Designing a minibinder for a MoaD/ThiS family protein

The target is a MoaD/ThiS family protein.

Target sequence: MPVTVRIPTPLRKLTENRSEIEIDGETVESLIGNMEASYPGIKDRLCDESGKVRRFINIYINEEDIRFLDGTDTAVKAGDRVSIVPAIAGGIGDPDRRGGLTGVAGQSRPSGLDGPGGLRDRG

Starting binder sequence: SLEEKLEVRDLLEIIVMVSRIYHRAKARGDERRARFYHNKLSKLIEELREIVKRLKNPYLSRIYGRALKAHEADKPINPAKIEAYLRKYENQ

A model of the two together, with the target as the first chain:
Amino acid sequence: MPVTVRIPTPLRKLTENRSEIEIDGETVESLIGNMEASYPGIKDRLCDESGKVRRFINIYINEEDIRFLDGTDTAVKAGDRVSIVPAIAGGIGDPDRRGGLTGVAGQSRPSGLDGPGGLRDRG
Amino acid sequence: SLEEKLEVRDLLEIIVMVSRIYHRAKARGDERRARFYHNKLSKLIEELREIVKRLKNPYLSRIYGRALKAHEADKPINPAKIEAYLRKYENQ
């Protein structure tokens, strides 16, 4: 059963101009992957090259910031409402804002086995 | 521009939401949650300040002044006052 994700205005051209979409997922990380499968290009806007959520992107689940919770490992369940909120000013001088997300370690092995990412079967 | 007005509206809706979360946490005595969301709210109000400096719109200046005053007084940000000025800004 899907999770409702509210899409901020700057990203709506990637989601067919929808302000809300319904996406399956068990964690924020899997939700982002499934969003990318349905709306190509959106993960690049939300995450850096290593797959970490960009510091100027805030993600809320039921009015809780995932940074208060477990980050991208935060569980999501049916009926949850997720809101994606970009920071407009982003904290001037924040090194993560320079598009180069330094120090982002590949947590998972870059084995090439994480990824049925481009290959989905939708039921 | 229309996109700019929508982004301002998005920011203000989040400010009101985070103000409510913070004050609810404070009222419950949840110190860790209250501290986290107070810091978040302060950063959002600073973002609003930067927008007001850039756009130089008198309705946005009034919104910022009210939000800042409420925040400095440790009081909830009043969404009705925010909405009233926001609509005037949007109708320009």
């Amino acid at each position: 059963m899907p999770v409702t994700v509210r899409i901020p205005t700057p990203l709506r051209k990637l989601t067919e101009n929808r302000s809300e979409i319904e996406i399956d997922g068990e964690t924020v990380e899997s939700l982002i992957g499934n969003m990318e499968a349905s709306y190509p290009g959106i993960k690049d806007r939300l995450c850096d090259e290593s797959g970490k959520v960009r510091r100027f992107i805030n993600i809320y689940i039921n009015e809780e910031d995932i940074r208060f919770l477990d980050g991208t490992d935060t569980a999501v369940k049916a009926g949850d409402r997720v809101s994606i909120v970009p920071a407009i000013a982003g904290g001037i001088g924040d090194p993560d804002r320079r598009g180069g997300l330094t120090g982002v370690a590949g947590q998972s092995r870059p084995s090439g086995l994480d990824g049925p990412g481009g290959l989905r079967d939708r039921g | 521009s229309l996109e700019e007005k929508l982004e301002v509206r998005d920011l203000l809706e989040i400010i009101v939401m985070v103000s409510r979360i913070y004050h609810r946490a404070k009222a419950r005595g949840d110190e860790r949650r209250a501290r986290f969301y107070h810091n978040k709210l302060s950063k959002l109000i600073e973002e609003l300040r930067e927008i007001v400096k850039r756009l130089k719109n008198p309705y946005l200046s009034r919104i910022y002044g009210r939000a800042l005053k409420a925040h400095e007084a440790d009081k909830p940000i009043n969404p009705a006052k925010i909405e009233a000025y926001l609509r005037k800004y949007e109708n320009q």

Every structure and binding outcome described here comes from computational prediction rather than measurement.

1. Q: What does L11I+K40L do to the starting binder? A: The variant ranks lower, with no reliable placement on the target. Originally, L11 in helix 1 rests against target I88, while K40 in helix 2 hydrogen bonds to target N58 and forms a salt bridge with target D65. Leucine can make neither polar contact, which may matter, though the change at position 11 could also contribute.

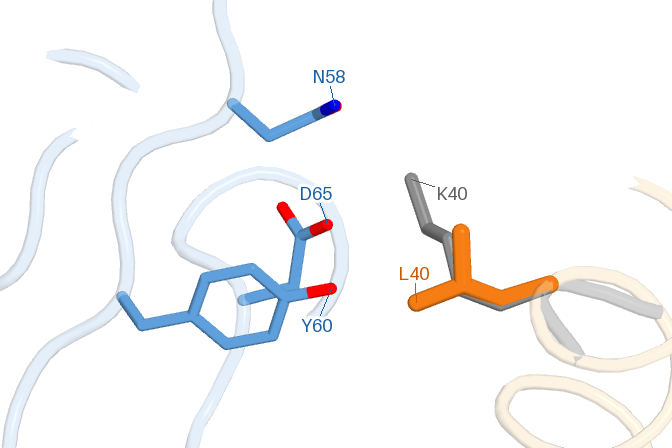
K40L overlaid on the earlier pose, with the old side chain gray, the new one orange and target N58, Y60 and D65 blue. These views use one predicted model apiece and draw its polar contacts as dashes; a bond that most other predictions lack is treated as absent in the text.

2. Q: How does I21L+S61D fare? A: Predicted affinity falls, and the binding pose becomes uncertain. Binder I21 sits against target E63, whereas S61, in helix 3, has no consistent target contact. Altered branching at the interface or a new charge in helix 3 could be responsible.

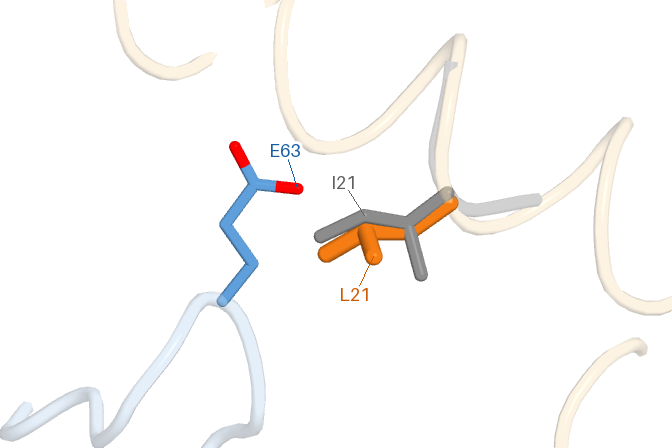
I21L overlaid on the earlier pose, beside target E63.

3. Q: What about E7K+V18S, both in helix 1? A: This pair ranks below the starting design and cannot be placed with confidence. Binder E7 originally touches target P10, and V18 meets target Y60. Serine offers an aromatic ring less nonpolar surface than valine does, a plausible cost that cannot be separated from the charge reversal at position 7.

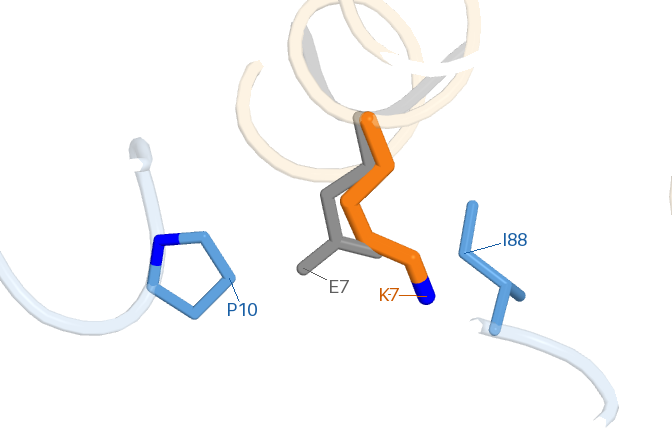
E7K overlaid on the earlier pose, with target P10 and I88.

4. Q: What happens with R33I+K40D in helix 2? A: Predicted affinity falls, and no dependable pose emerges. Binder R33 and K40 start out in salt bridges with target E64 and D65, respectively. The variant removes both positive charges and adds a negative one, probably a poor match for this acidic loop.

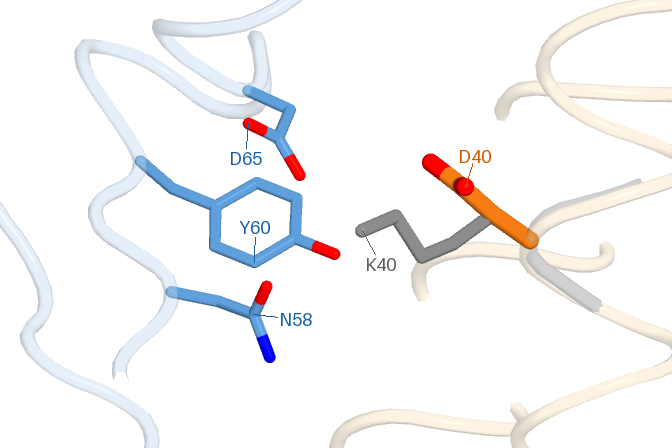
K40D overlaid on the earlier pose, with target N58, Y60 and D65.

5. Q: What does R33N do alone? A: It ranks lower, with an unresolved pose, so the starting design remains the running best. Binder R33 both pairs with target E64 and lies against target F68. Asparagine is shorter and neutral, suggesting that this position needs arginine's reach, its charge or both.

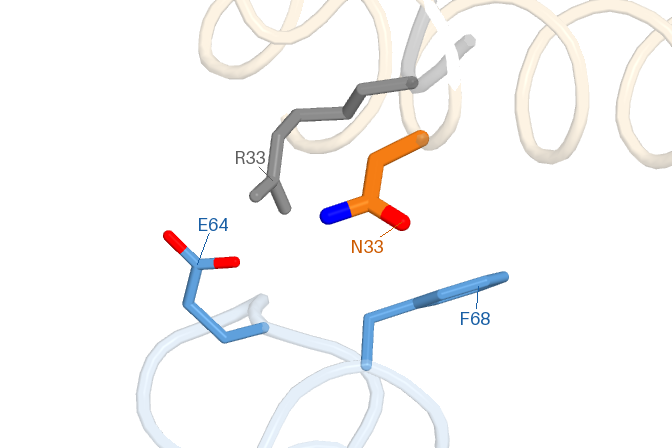
R33N with target E64 and F68.

6. Q: How does I21M+F36Y compare? A: It ranks higher and becomes the running best. The flexible M21 keeps the contact with target E63 and also reaches target Y60. In helix 2, Y36 retains packing against target D65 and F68, gives up target R67 and adds a hydrogen bond to D65. Either mutation could supply the gain. The binder also shifts: its E47 gains packing on target I88 in place of A87, its E7 leaves target P10, and its K40 loses the salt bridge to target D65.

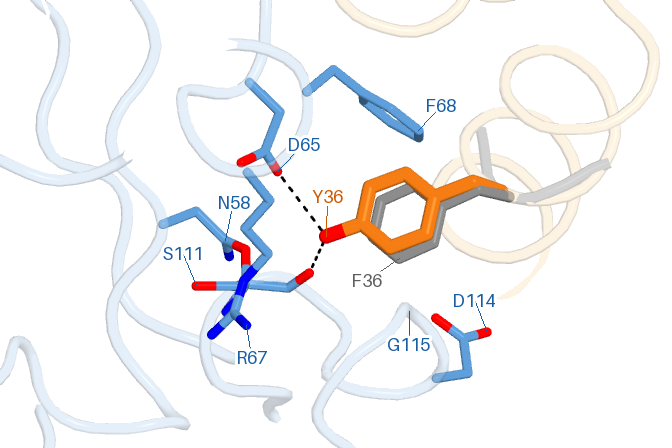
F36Y with the old binder overlaid on the new pose, near target residues including N58, D65, R67 and F68.

7. Q: What is the effect of D10T in helix 1? A: Predicted affinity falls sharply, leaving no trustworthy pose. In the running best, D10 forms salt bridges with target R6 and R12 and hydrogen bonds to both the backbone and side chain of target T9. Threonine can hydrogen bond but has no charge, so it probably cannot sustain this network.

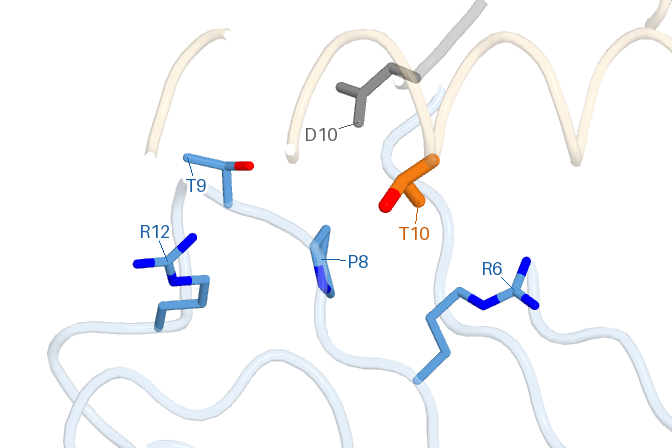
D10T with target R6, P8, T9 and R12.

8. Q: Where does K40E rank? A: Far higher, and it joins the running best. Glutamate hydrogen bonds to target N58 just as lysine does, while the pose shifts and brings binder V18 against target Y60. These contacts do not fully explain so large a gain. Lysine's bridge to target D65 is already gone, so its charge may be dispensable by now. The earlier K40L and K40D came with other mutations in a design that still had that bridge, so they are not direct comparisons.

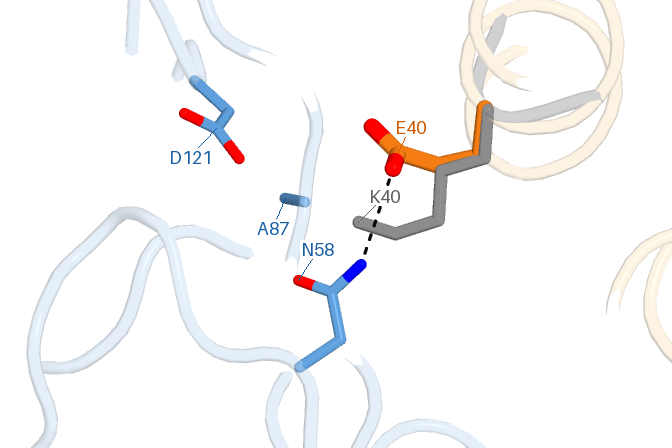
K40E with the old binder overlaid on the new pose, showing target N58, A87 and D121.

9. Q: What follows from E13L+R33E? A: The variant ranks far lower, with no convincing bound arrangement. Leucine cannot keep binder E13's salt bridge to target R6, and R33E turns the partner of target E64 into a like charge. Both changes plausibly hurt, but their shares are unknown.

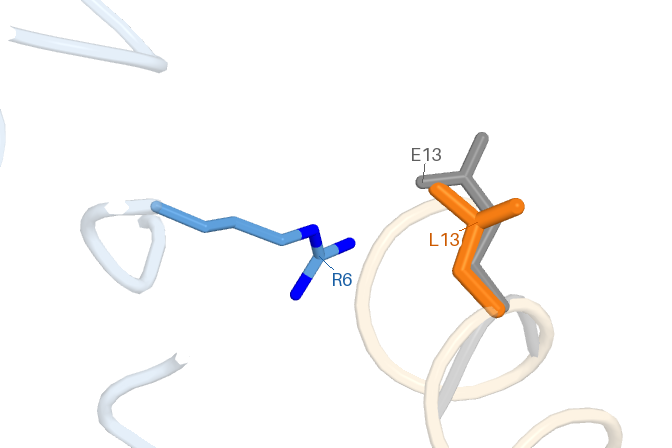
E13L overlaid on the earlier pose, beside target R6.

10. Q: How does the binder respond to R20E in helix 1? A: Its predicted affinity falls steeply, and its position on the target becomes unclear. Binder R20 forms a salt bridge with target E63, so glutamate here probably replaces attraction with repulsion.

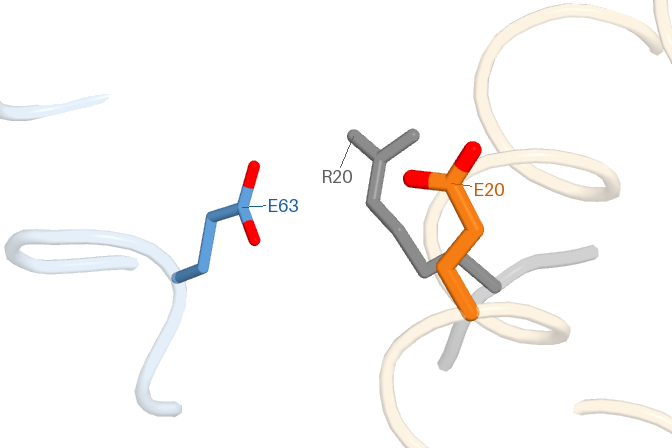
R20E with target E63.

11. Q: And R20H at the same position? A: This also ranks far lower. The binder moves, and histidine only grazes target E63. Since histidine is shorter than arginine and mostly neutral, losing the salt bridge appears costly even without adding a repelling charge.

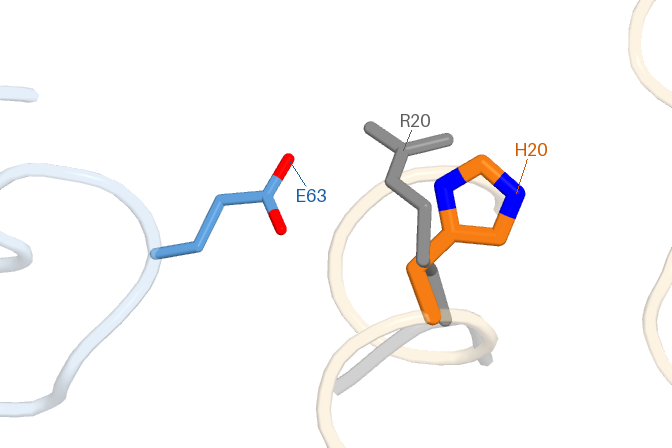
R20H with target E63.

12. Q: What does M17D+E47R bring? A: A large fall in predicted affinity. In helix 1, M17 lies against target Y60 and E63. Aspartate gives up that packing and, despite gaining a salt bridge to target R6, puts negative charge near E63. In helix 2, R47 still touches target I88 but loses glutamate's bridge to target R98. The pose shifts, and binder V18 leaves target Y60. Poorer coverage of that ring may be part of the cost, though neither mutation is tested alone.

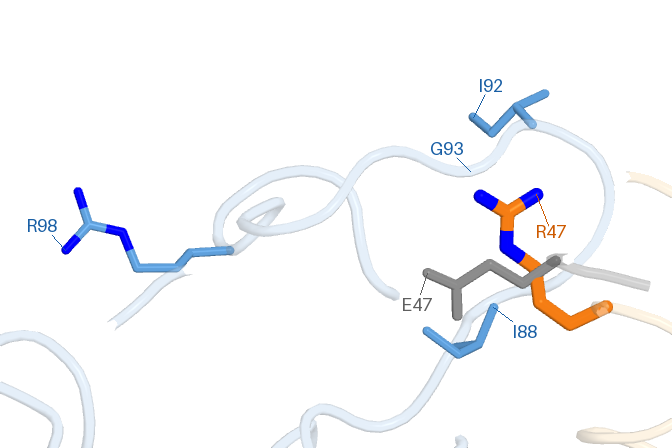
E47R with target I88, I92, G93 and R98.

13. Q: What difference does R24K make in helix 1? A: The variant ranks lower. Binder R24 bridges to target E63 and E64 and hydrogen bonds to the backbone of E63, whereas lysine, in a shifted pose, hardly reaches E63. The charge is unchanged, so arginine's longer reach and broad, hydrogen-bonding tip seem to matter.

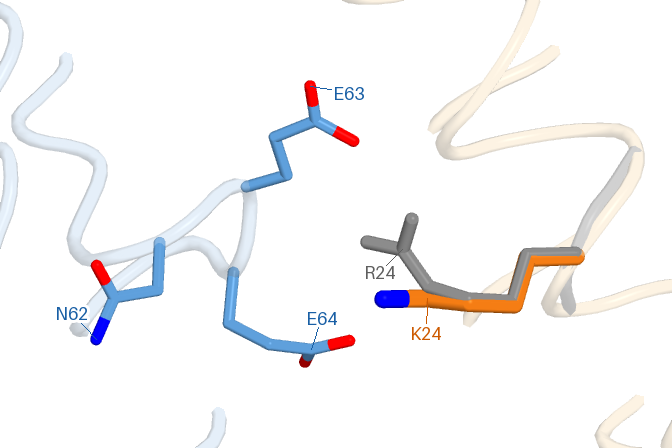
R24K with the old binder overlaid on the new pose, showing target N62, E63 and E64.

14. Q: How does L6S+E47Y turn out? A: Predicted affinity rises, and both mutations enter the running best. Near the start of helix 1, L6 only brushes target T9, while the small, polar S6 hydrogen bonds to target T9 and R12 and also bonds to T9 through its backbone. Binder Y47 gives up the salt bridge to target R98 but stays against target I88, a nonpolar partner suited to its ring. The pose adjusts, bringing binder L44 onto I88 too. The benefit could come from either site or both.

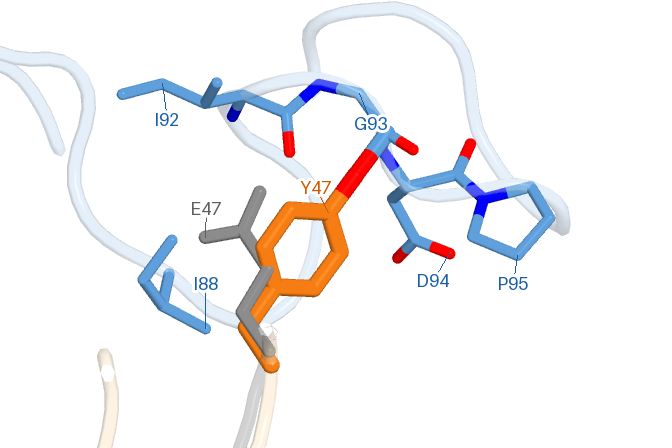
E47Y with the old binder overlaid on the new pose, showing target I88, I92, G93, D94 and P95.

15. Q: What comes of R20L+A73G? A: The pair ranks far below the running best. Leucine scarcely touches target E63 and cannot form a salt bridge. As the binder shifts, its Y36 gains a hydrogen bond to target R67 and its V18 loses target Y60. Binder position 73 has no stable target contact before or after, although glycine could loosen helix 3. The other R20 variants make the lost bridge a likely contributor.

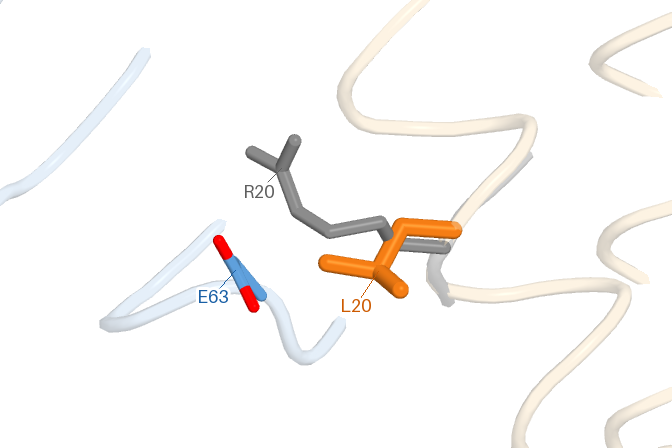
R20L with the old binder overlaid on the new pose, beside target E63.

16. Q: What happens with Y36I? A: Predicted affinity falls substantially, and the running best stands. Isoleucine still meets target F68 but loses tyrosine's hydrogen bond and packing with target D65. In the altered pose, binder V18 leaves target Y60 and binder M21 leaves target E64, while binder Y47 picks up target T102. A ring with a polar tip seems to suit this spot better than a short, branched side chain.

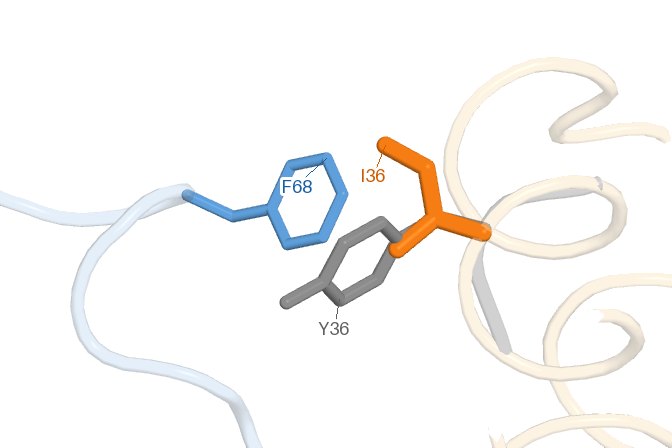
Y36I with the old binder overlaid on the new pose, beside target F68.

The overall best is variant 14, carrying L6S+I21M+F36Y+K40E+E47Y. It ranks far higher than the starting design, and its interface is predicted with confidence.

Final binder sequence: SLEEKSEVRDLLEIIVMVSRMYHRAKARGDERRARYYHNELSKLIEYLREIVKRLKNPYLSRIYGRALKAHEADKPINPAKIEAYLRKYENQ

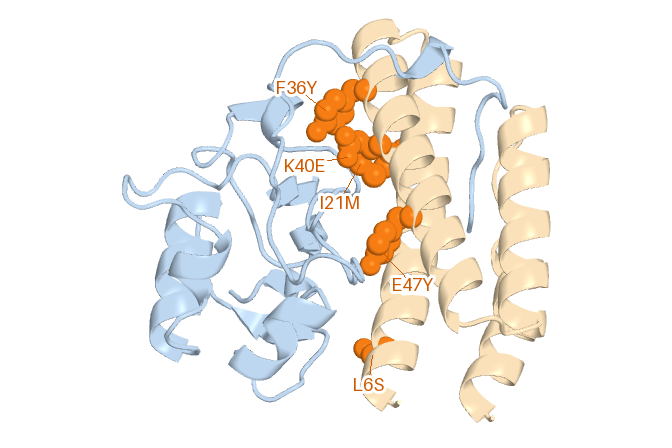
The final complex, with the target pale blue, the binder pale orange and side chains that differ from the start as orange spheres.

For this target, the predictions favor a binder whose first helix matches two oppositely charged patches. Acidic D10 and E13 face target R6, with D10 and the small, polar S6 also engaging target T9 and R12. Farther along, binder R20 and R24, joined by R33 from helix 2, meet the acidic loop at target E63 and E64. Between these patches, nonpolar side chains fit: binder I14 on target V85, and binder M17, V18 and M21 around target Y60.

On helix 2, the favored design sets Y36 and Y37 against target D65 and F68, and gathers K43, L44 and Y47 around target I88. Glutamate is preferred to lysine at binder position 40 in the setting tested, although it has no steady contact in the final model. The predictions argue most directly against removing the charge at binder D10, replacing the arginines at 20, 24 or 33 (even with lysine at 24), and trading Y36 for a smaller aliphatic residue.